# Redesigning a minibinder for an MmcQ/YjbR family protein

The target is an MmcQ/YjbR family DNA-binding protein from the Terrabacteria group.

Target sequence: MSEMIRHRVREFALGLPEAYEDFPWGDTVIKVNKKIFVFLGESGYGVKLPQSHGHALSLPGSEPSGYGLGKAGWVSVVYADVPDVEVLCDWVEESYRSIAPKRLVKLLETP

Starting binder: GNLPEVIVYVKDPENPEKLAKKLKFILDSYFDEEFEVYPVPLEPDGSLYAIIVEVPEGIDPEEAKELAVEVFEELGEEIVEVKIV

This is the structural model for those sequences.
Amino acid sequence: MSEMIRHRVREFALGLPEAYEDFPWGDTVIKVNKKIFVFLGESGYGVKLPQSHGHALSLPGSEPSGYGLGKAGWVSVVYADVPDVEVLCDWVEESYRSIAPKRLVKLLETP
Amino acid sequence: GNLPEVIVYVKDPENPEKLAKKLKFILDSYFDEEFEVYPVPLEPDGSLYAIIVEVPEGIDPEEAKELAVEVFEELGEEIVEVKIV
Repeated sequence: MSEMIRHRVREFALGLPEAYEDFPWGDTVIKVNKKIFVFLGESGYGVKLPQSHGHALSLPGSEPSGYGLGKAGWVSVVYADVPDVEVLCDWVEESYRSIAPKRLVKLLETP
Repeated sequence: GNLPEVIVYVKDPENPEKLAKKLKFILDSYFDEEFEVYPVPLEPDGSLYAIIVEVPEGIDPEEAKELAVEVFEELGEEIVEVKIV
């Protein structure tokens, strides 16, 4: 169950302009312009949510990200606790939009 | 150059390279910057390392220090000393 959800989230994130996967300490992260926009775990992920953090934190199992990252707007989310995988993907895109260079964000707005 | 450094002295780290990389990417993610972080062995048997954080221009080194301490404490690392130089 979580493996299927994680696969979908990973594929969505890697489909964003110039997104790439990296393993800087062995864990999976997804980056754009050398910056992480998803900490991709096995059962959950970490994303930066300047607009949706309150919604994400209302869900069971969600919490401000550890290591102090919660103070910078990062939220840790458990895949299985989100009923709609499209919400997980929307939050990946929100994180991307917050972190990626504006020239790349504009590509999401161009048909 | 003249940029400040945060130095965290860590006893018996299991994997100091992995520790430095994890700290780097947490700092980068918190501050939206590019930090340089690397371990330096202080004893030949690996019993003591300095984890050196080069703090980018415009970042408060006290805030970077406080975050580095929080990260290592959450990871369960044994901090011997921390300072800014």

Nothing here is measured in a lab: every structure and outcome is a computer prediction.

## Trial 1

True or false: the binder replacements Tyr30→Asn/Glu70→Tyr change predicted binding very little.

Result: False; it deteriorates, so the starting design remains the running best. Binder Tyr30 rested on target Gly68, Leu69, Lys71 and Ala72, while Glu70 formed a salt bridge with that lysine. The variant docks differently, with Asn30 against target Lys35 and Ile36, and Tyr70 against a patch including target Phe39 and Trp74.

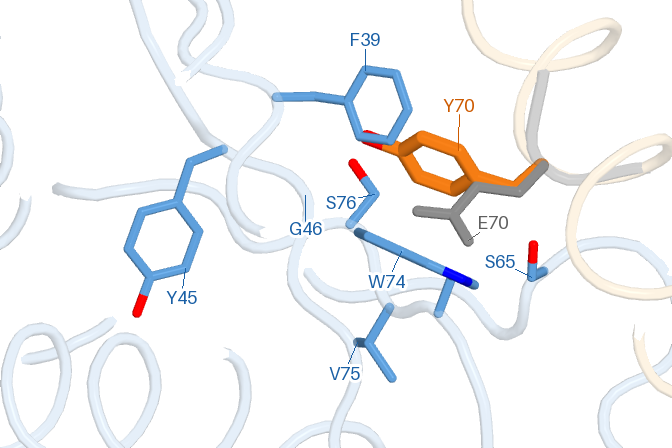
Glu70→Tyr near target Phe39 and Trp74, with the old binder overlaid on the new pose (old side chain gray, new orange, target blue). In every panel, a dashed line is a polar contact in that particular model; a bond that most other predictions lack is treated as absent in the text.

## Trial 2

What happens to predicted binding with Tyr30→Gln/Asp32→Trp/Leu75→Trp?

Result: It decreases sharply. Binder Asp32 paired with target Lys35, and binder Leu75 lay against target Tyr67. No reliable complex emerges, so the cause is uncertain; losing Tyr30's ring and crowding by tryptophan are both plausible.

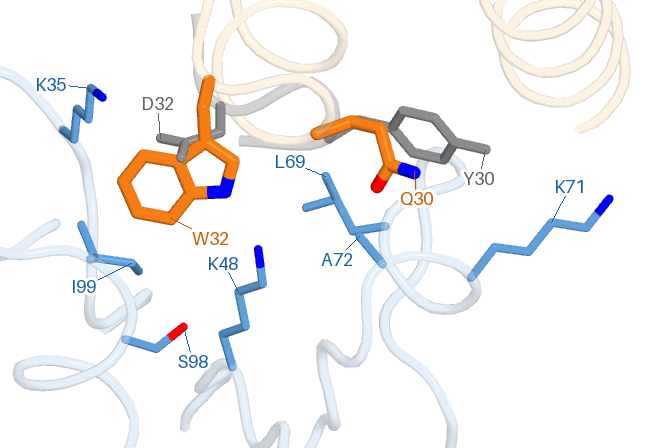
Tyr30→Gln/Asp32→Trp near target Lys35, Leu69 and Lys71.

## Trial 3

True or false: Tyr30→Trp/Glu34→Asp weakens predicted binding.

Result: True, greatly. The variant cannot be placed with confidence. Tryptophan keeps binder position 30 aromatic but may fit poorly around target Leu69, while aspartate may be too short to preserve binder Glu34's salt bridge with target Lys34.

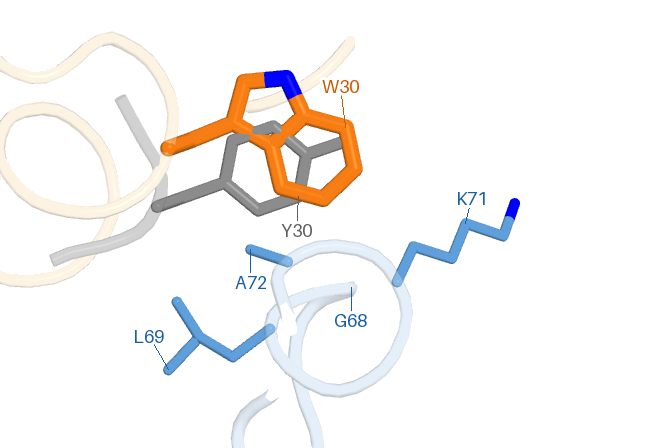
Tyr30→Trp beside target Gly68, Leu69, Lys71 and Ala72.

## Trial 4

Up, down or flat: where does Leu67→Ile/Leu75→Val take predicted binding?

Result: Down. In the binder's second helix, Leu67 grazed target Tyr67 and Gly68, and Leu75 leaned on that tyrosine. The new contacts are uncertain. Both replacements stay hydrophobic but branch near the backbone, which may suit the helix less well.

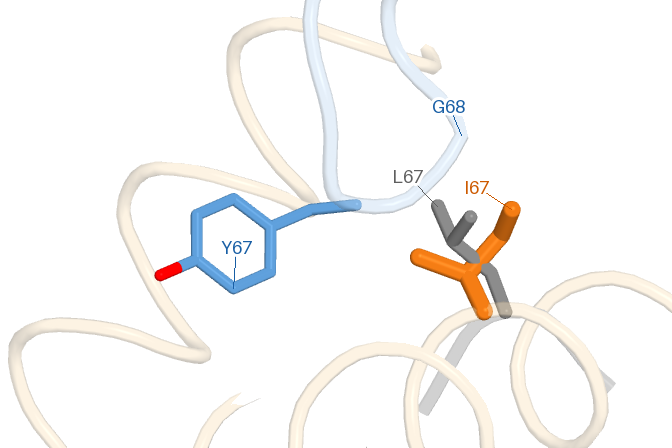
Leu67→Ile beside target Tyr67 and Gly68.

## Trial 5

True or false: Lys18→Arg/Ser29→Arg leaves predicted binding close to that of the running best.

Result: False; it deteriorates badly. In the binder's first helix, Lys18 touched target Trp25, and Ser29 nestled against target Phe39 and Trp74. The variant has no dependable pose; arginine may be too large for serine's spot.

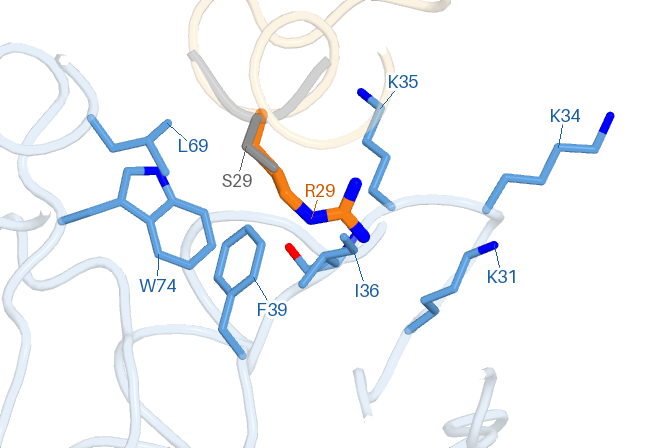
Ser29→Arg overlaid on the earlier pose, near target Phe39 and Trp74.

## Trial 6

Suppose the binder receives Lys21→Glu/Lys22→Gln/Glu74→Leu. What happens to predicted binding?

Result: It falls steeply. Binder Lys21 and Lys22 lay against target Pro24 and Trp25 respectively, and binder Lys22 and Glu74 both hydrogen-bonded to target Tyr67. Leucine's side chain cannot make such a bond, though without a trustworthy pose this explanation is tentative.

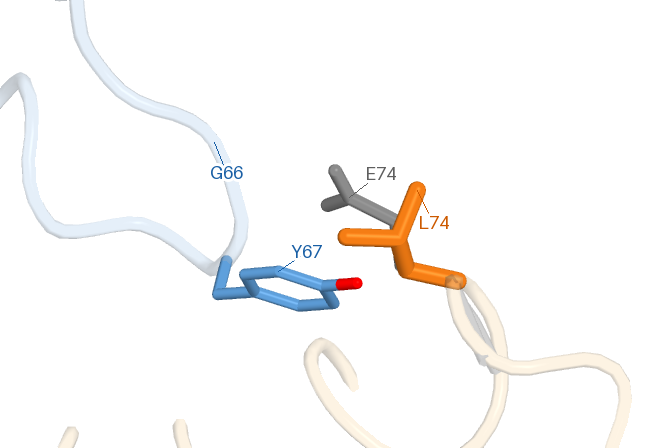
Glu74→Leu overlaid on the earlier pose, beside target Gly66 and Tyr67.

## Trial 7

True or false: Asp32→Lys/Glu70→Ser/Leu75→Trp is predicted to make a weaker binder.

Result: True, far weaker. Its placement is unresolved, but the acidic partners of target Lys35 and Lys71 are gone. A lysine at binder position 32 may add repulsion, and tryptophan may crowd target Tyr67.

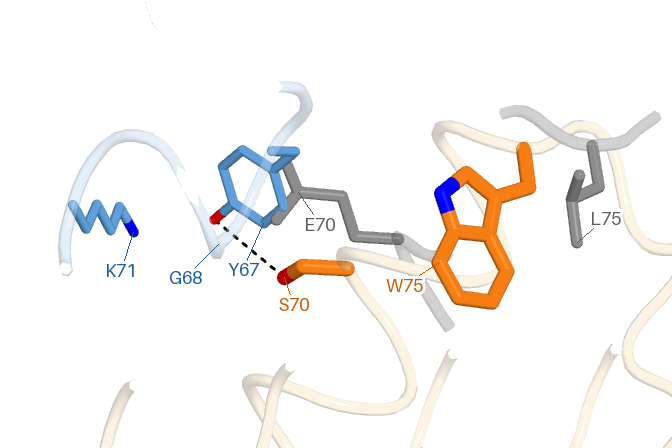
Glu70→Ser/Leu75→Trp near target Tyr67, Gly68 and Lys71.

## Trial 8

Up, down or flat: how does Phe25→Ala/Asp32→Ser/Tyr38→Arg affect predicted binding?

Result: Up, by a wide margin; this becomes the running best. Binder Phe25 touched target Pro24, Trp25 and Ile36, whereas alanine meets only Trp25. In a binder loop, Ser32 exchanges the salt bridge for a backbone hydrogen bond to target Lys35 and a hydrogen bond to target Lys48. Binder position 38, on a strand, makes no lasting target contact either way. Removing the phenyl ring may let the first helix settle better, but no replacement is tested alone.

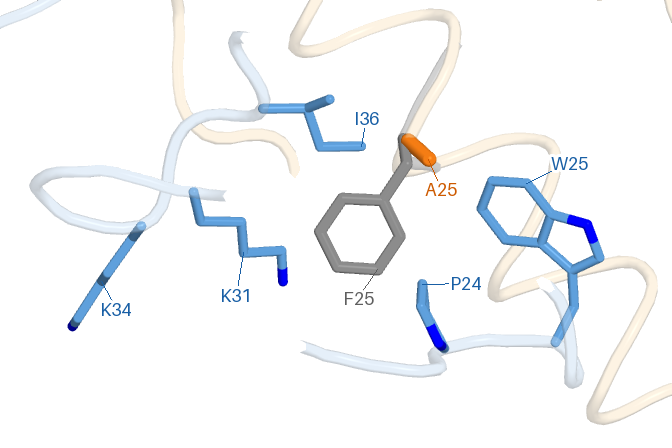
Phe25→Ala near target Pro24, Trp25 and Ile36.

## Trial 9

True or false: compared with the new running best, Lys21→Leu/Lys22→Met/Ser29→His hardly alters predicted binding.

Result: False; it deteriorates greatly. Binder Leu21 only brushes target Pro24 and Trp25, and Met22 loses target Tyr67. Binder His29 hydrogen-bonds to target Ile36's backbone but gives up target Phe39 and the bond to Trp74. Binder Ser32's bond to target Lys35 also disappears, suggesting that histidine's bulk displaces this stretch.

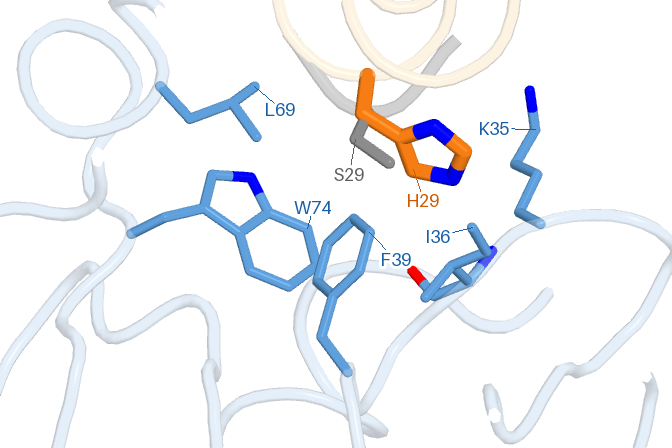
Ser29→His near target Ile36, Phe39 and Trp74.

## Trial 10

How does predicted binding respond to Lys18→Arg/Ser32→Arg?

Result: It decreases. Binder Arg18 stays against target Trp25 and adds a hydrogen bond to its backbone. Binder Arg32 bonds to target Ser98's backbone but loses serine's bonds and brings positive charge near target Lys48. That repulsion may outweigh the additions.

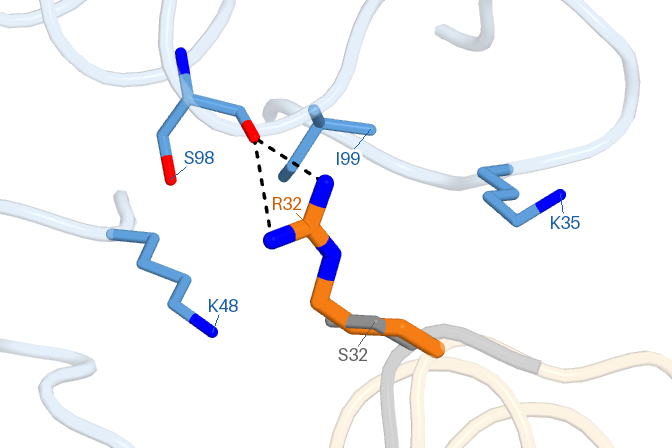
Ser32→Arg near target Lys35, Lys48 and Ser98.

## Trial 11

True or false: Ala25→Glu/Leu67→Glu/Glu74→Asp lowers predicted affinity.

Result: True, severely. No convincing pose is found. Glutamate may bury a charge where alanine met target Trp25, and the shorter binder Asp74 may fail to reach target Tyr67's backbone.

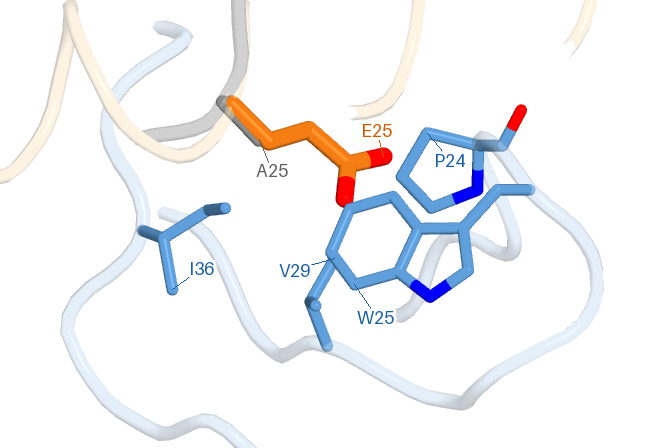
Ala25→Glu overlaid on the earlier pose, near target Pro24, Trp25 and Ile36.

## Trial 12

Is predicted binding up, down or flat with Ile26→Trp/Glu34→Ile?

Result: Down. Binder Trp26 keeps isoleucine's contacts with target Tyr67 and Leu69 and adds Trp25 and Phe39, but binder Lys22 no longer rests on that tyrosine. Binder Ile34 trades the salt bridge with target Lys34 for packing against it and Lys35. The added contact apparently fails to repay these losses.

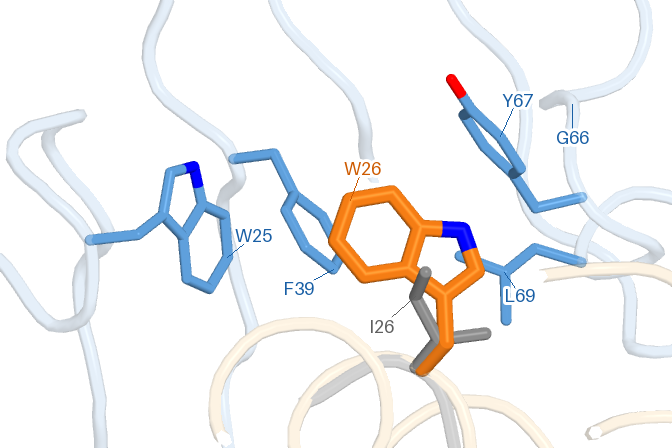
Ile26→Trp among target Trp25, Phe39, Tyr67 and Leu69.

## Trial 13

True or false: Tyr30→Glu/Glu70→Asn/Glu74→Arg makes little difference to predicted binding.

Result: False; it drops sharply. The new arrangement is uncertain. Likely costs include losing the ring against target Leu69 and the salt bridge to target Lys71, and reversing a charge beside target Tyr67.

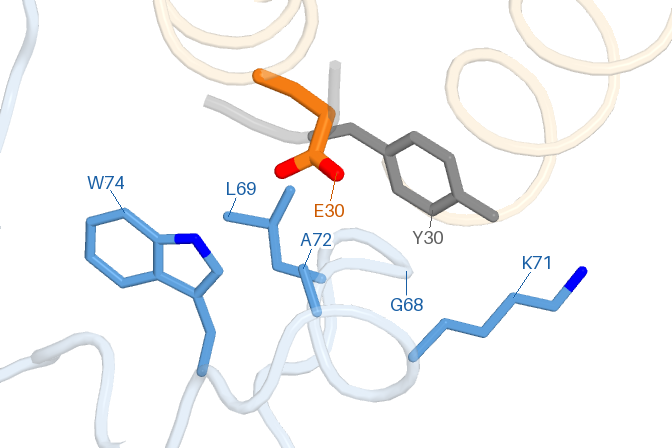
Tyr30→Glu near target Leu69, Lys71 and Ala72.

## Trial 14

If Lys22→Arg/Tyr30→Asn/Glu74→Ala is introduced, what happens to predicted binding?

Result: It decreases greatly, leaving no reliable pose. Arginine preserves the charge, but asparagine probably covers less of the target than tyrosine, and alanine's side chain cannot hydrogen-bond to target Tyr67's backbone.

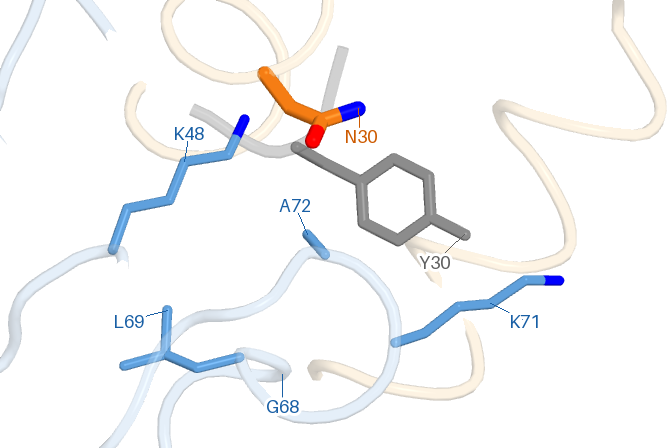
Tyr30→Asn near target Gly68, Leu69, Lys71 and Ala72.

## Trial 15

True or false: Ile26→Trp/Ser32→Asp/Leu67→Tyr weakens modelled binding.

Result: True. Binder Asp32 gains a salt bridge to target Lys35, the new tyrosine hydrogen-bonds to target Tyr67's backbone, and binder Trp26 reaches target Phe39. However, binder Lys22 and Val71 both lose their packing against target Tyr67, suggesting that the larger rings disturb its fit.

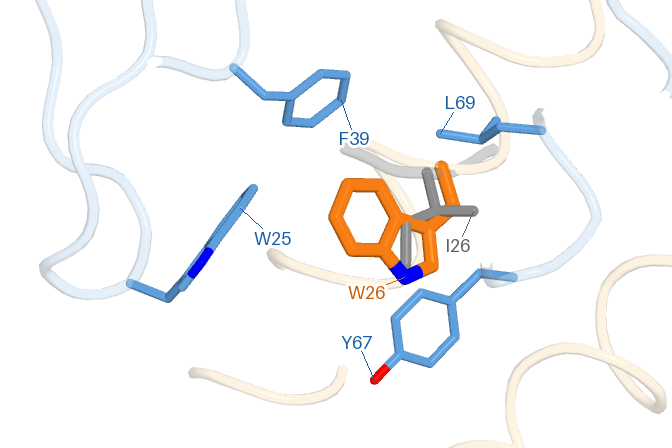
Ile26→Trp near target Phe39, Tyr67 and Leu69.

## Trial 16

Up, down or flat: what does Ser32→Asp/Leu67→Ser do to predicted binding?

Result: Up; both replacements join the running best. Binder Asp32 loses serine's bond to target Lys48 but keeps the backbone bond to target Lys35 and adds a salt bridge there. Binder Ser67 has no persistent target contact, while binder Glu70 now rests on target Tyr67 and hydrogen-bonds to target Gly68's backbone. Charge pairing, extra room for Glu70, or both may explain the gain.

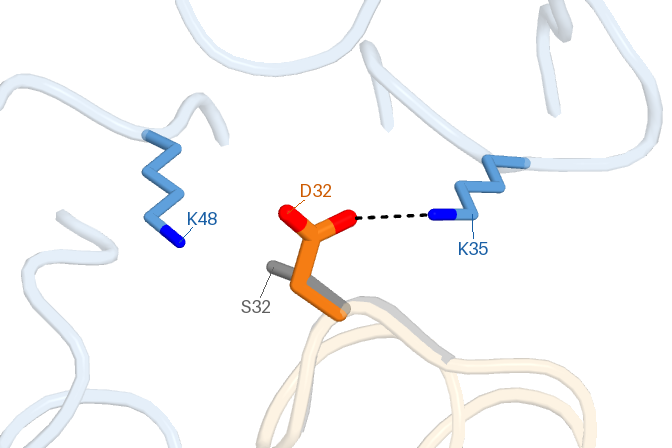
Ser32→Asp near target Lys35 and Lys48.

## Trial 17

True or false: predicted binding barely shifts with Lys21→Arg/Ile26→Val/Glu34→Pro.

Result: False; it deteriorates. Binder Arg21 adds a hydrogen bond to target Pro24's backbone, Val26 retains target Tyr67 and Leu69, and Pro34 loses only a now faint contact with target Lys34. These contacts do not clearly explain the decline.

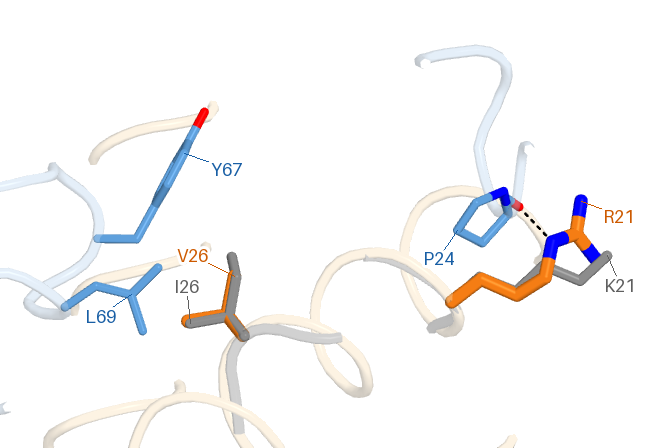
Lys21→Arg/Ile26→Val near target Pro24, Tyr67 and Leu69.

## Trial 18

What becomes of predicted binding with Ser29→Phe/Glu74→Leu/Leu75→Met?

Result: It falls a long way, and the binder's position becomes uncertain. Phenylalanine probably overfills serine's place against target Phe39 and Trp74, while leucine removes binder Glu74's hydrogen bond to target Tyr67.

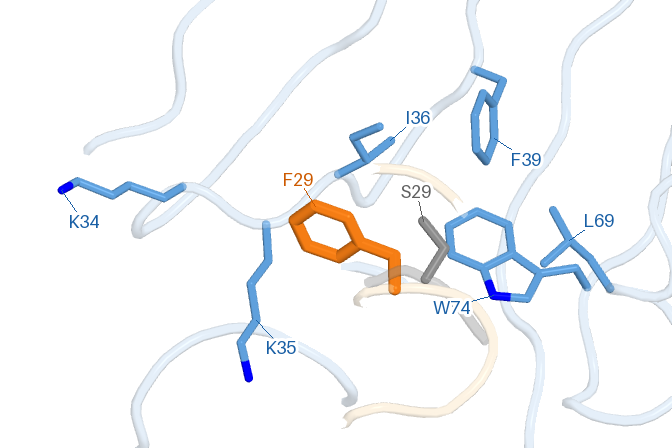
Ser29→Phe near target Ile36, Phe39 and Trp74.

## What does this target want from a binder?

The overall best comes from trial 16. It differs from the start by Phe25→Ala/Tyr38→Arg/Leu67→Ser, with Asp32 restored, and is predicted to bind far better, through a confidently modelled interface.

Final binder: GNLPEVIVYVKDPENPEKLAKKLKAILDSYFDEEFEVRPVPLEPDGSLYAIIVEVPEGIDPEEAKESAVEVFEELGEEIVEVKIV

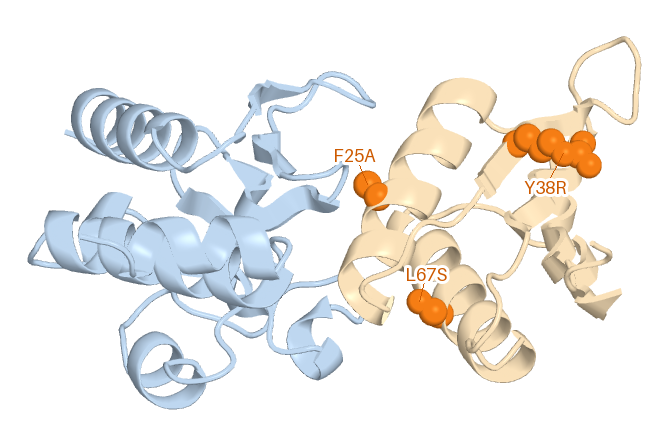
The final complex, with the target pale blue, the binder pale orange and side chains differing from the start as orange spheres.

The predictions favor surrounding target Tyr67 with the binder's hydrophobic Ile26, Val71 and Leu75 and the long side chains of Lys22, Glu70 and Glu74, the last hydrogen-bonding to its backbone. Binder Tyr30 covers the patch around target Leu69, while binder Lys18 and Lys21 lie against target Trp25 and Pro24.

They also favor small residues at binder positions 25, 29 and 67, and acids at 32 and 70 facing target Lys35 and Lys71, though serine is workable at 32. They argue against bulk at binder position 29, tryptophan at 26, positive charge at 32, and replacing Tyr30, Glu74 or Leu75. Because every trial combines replacements, each preference remains an inference.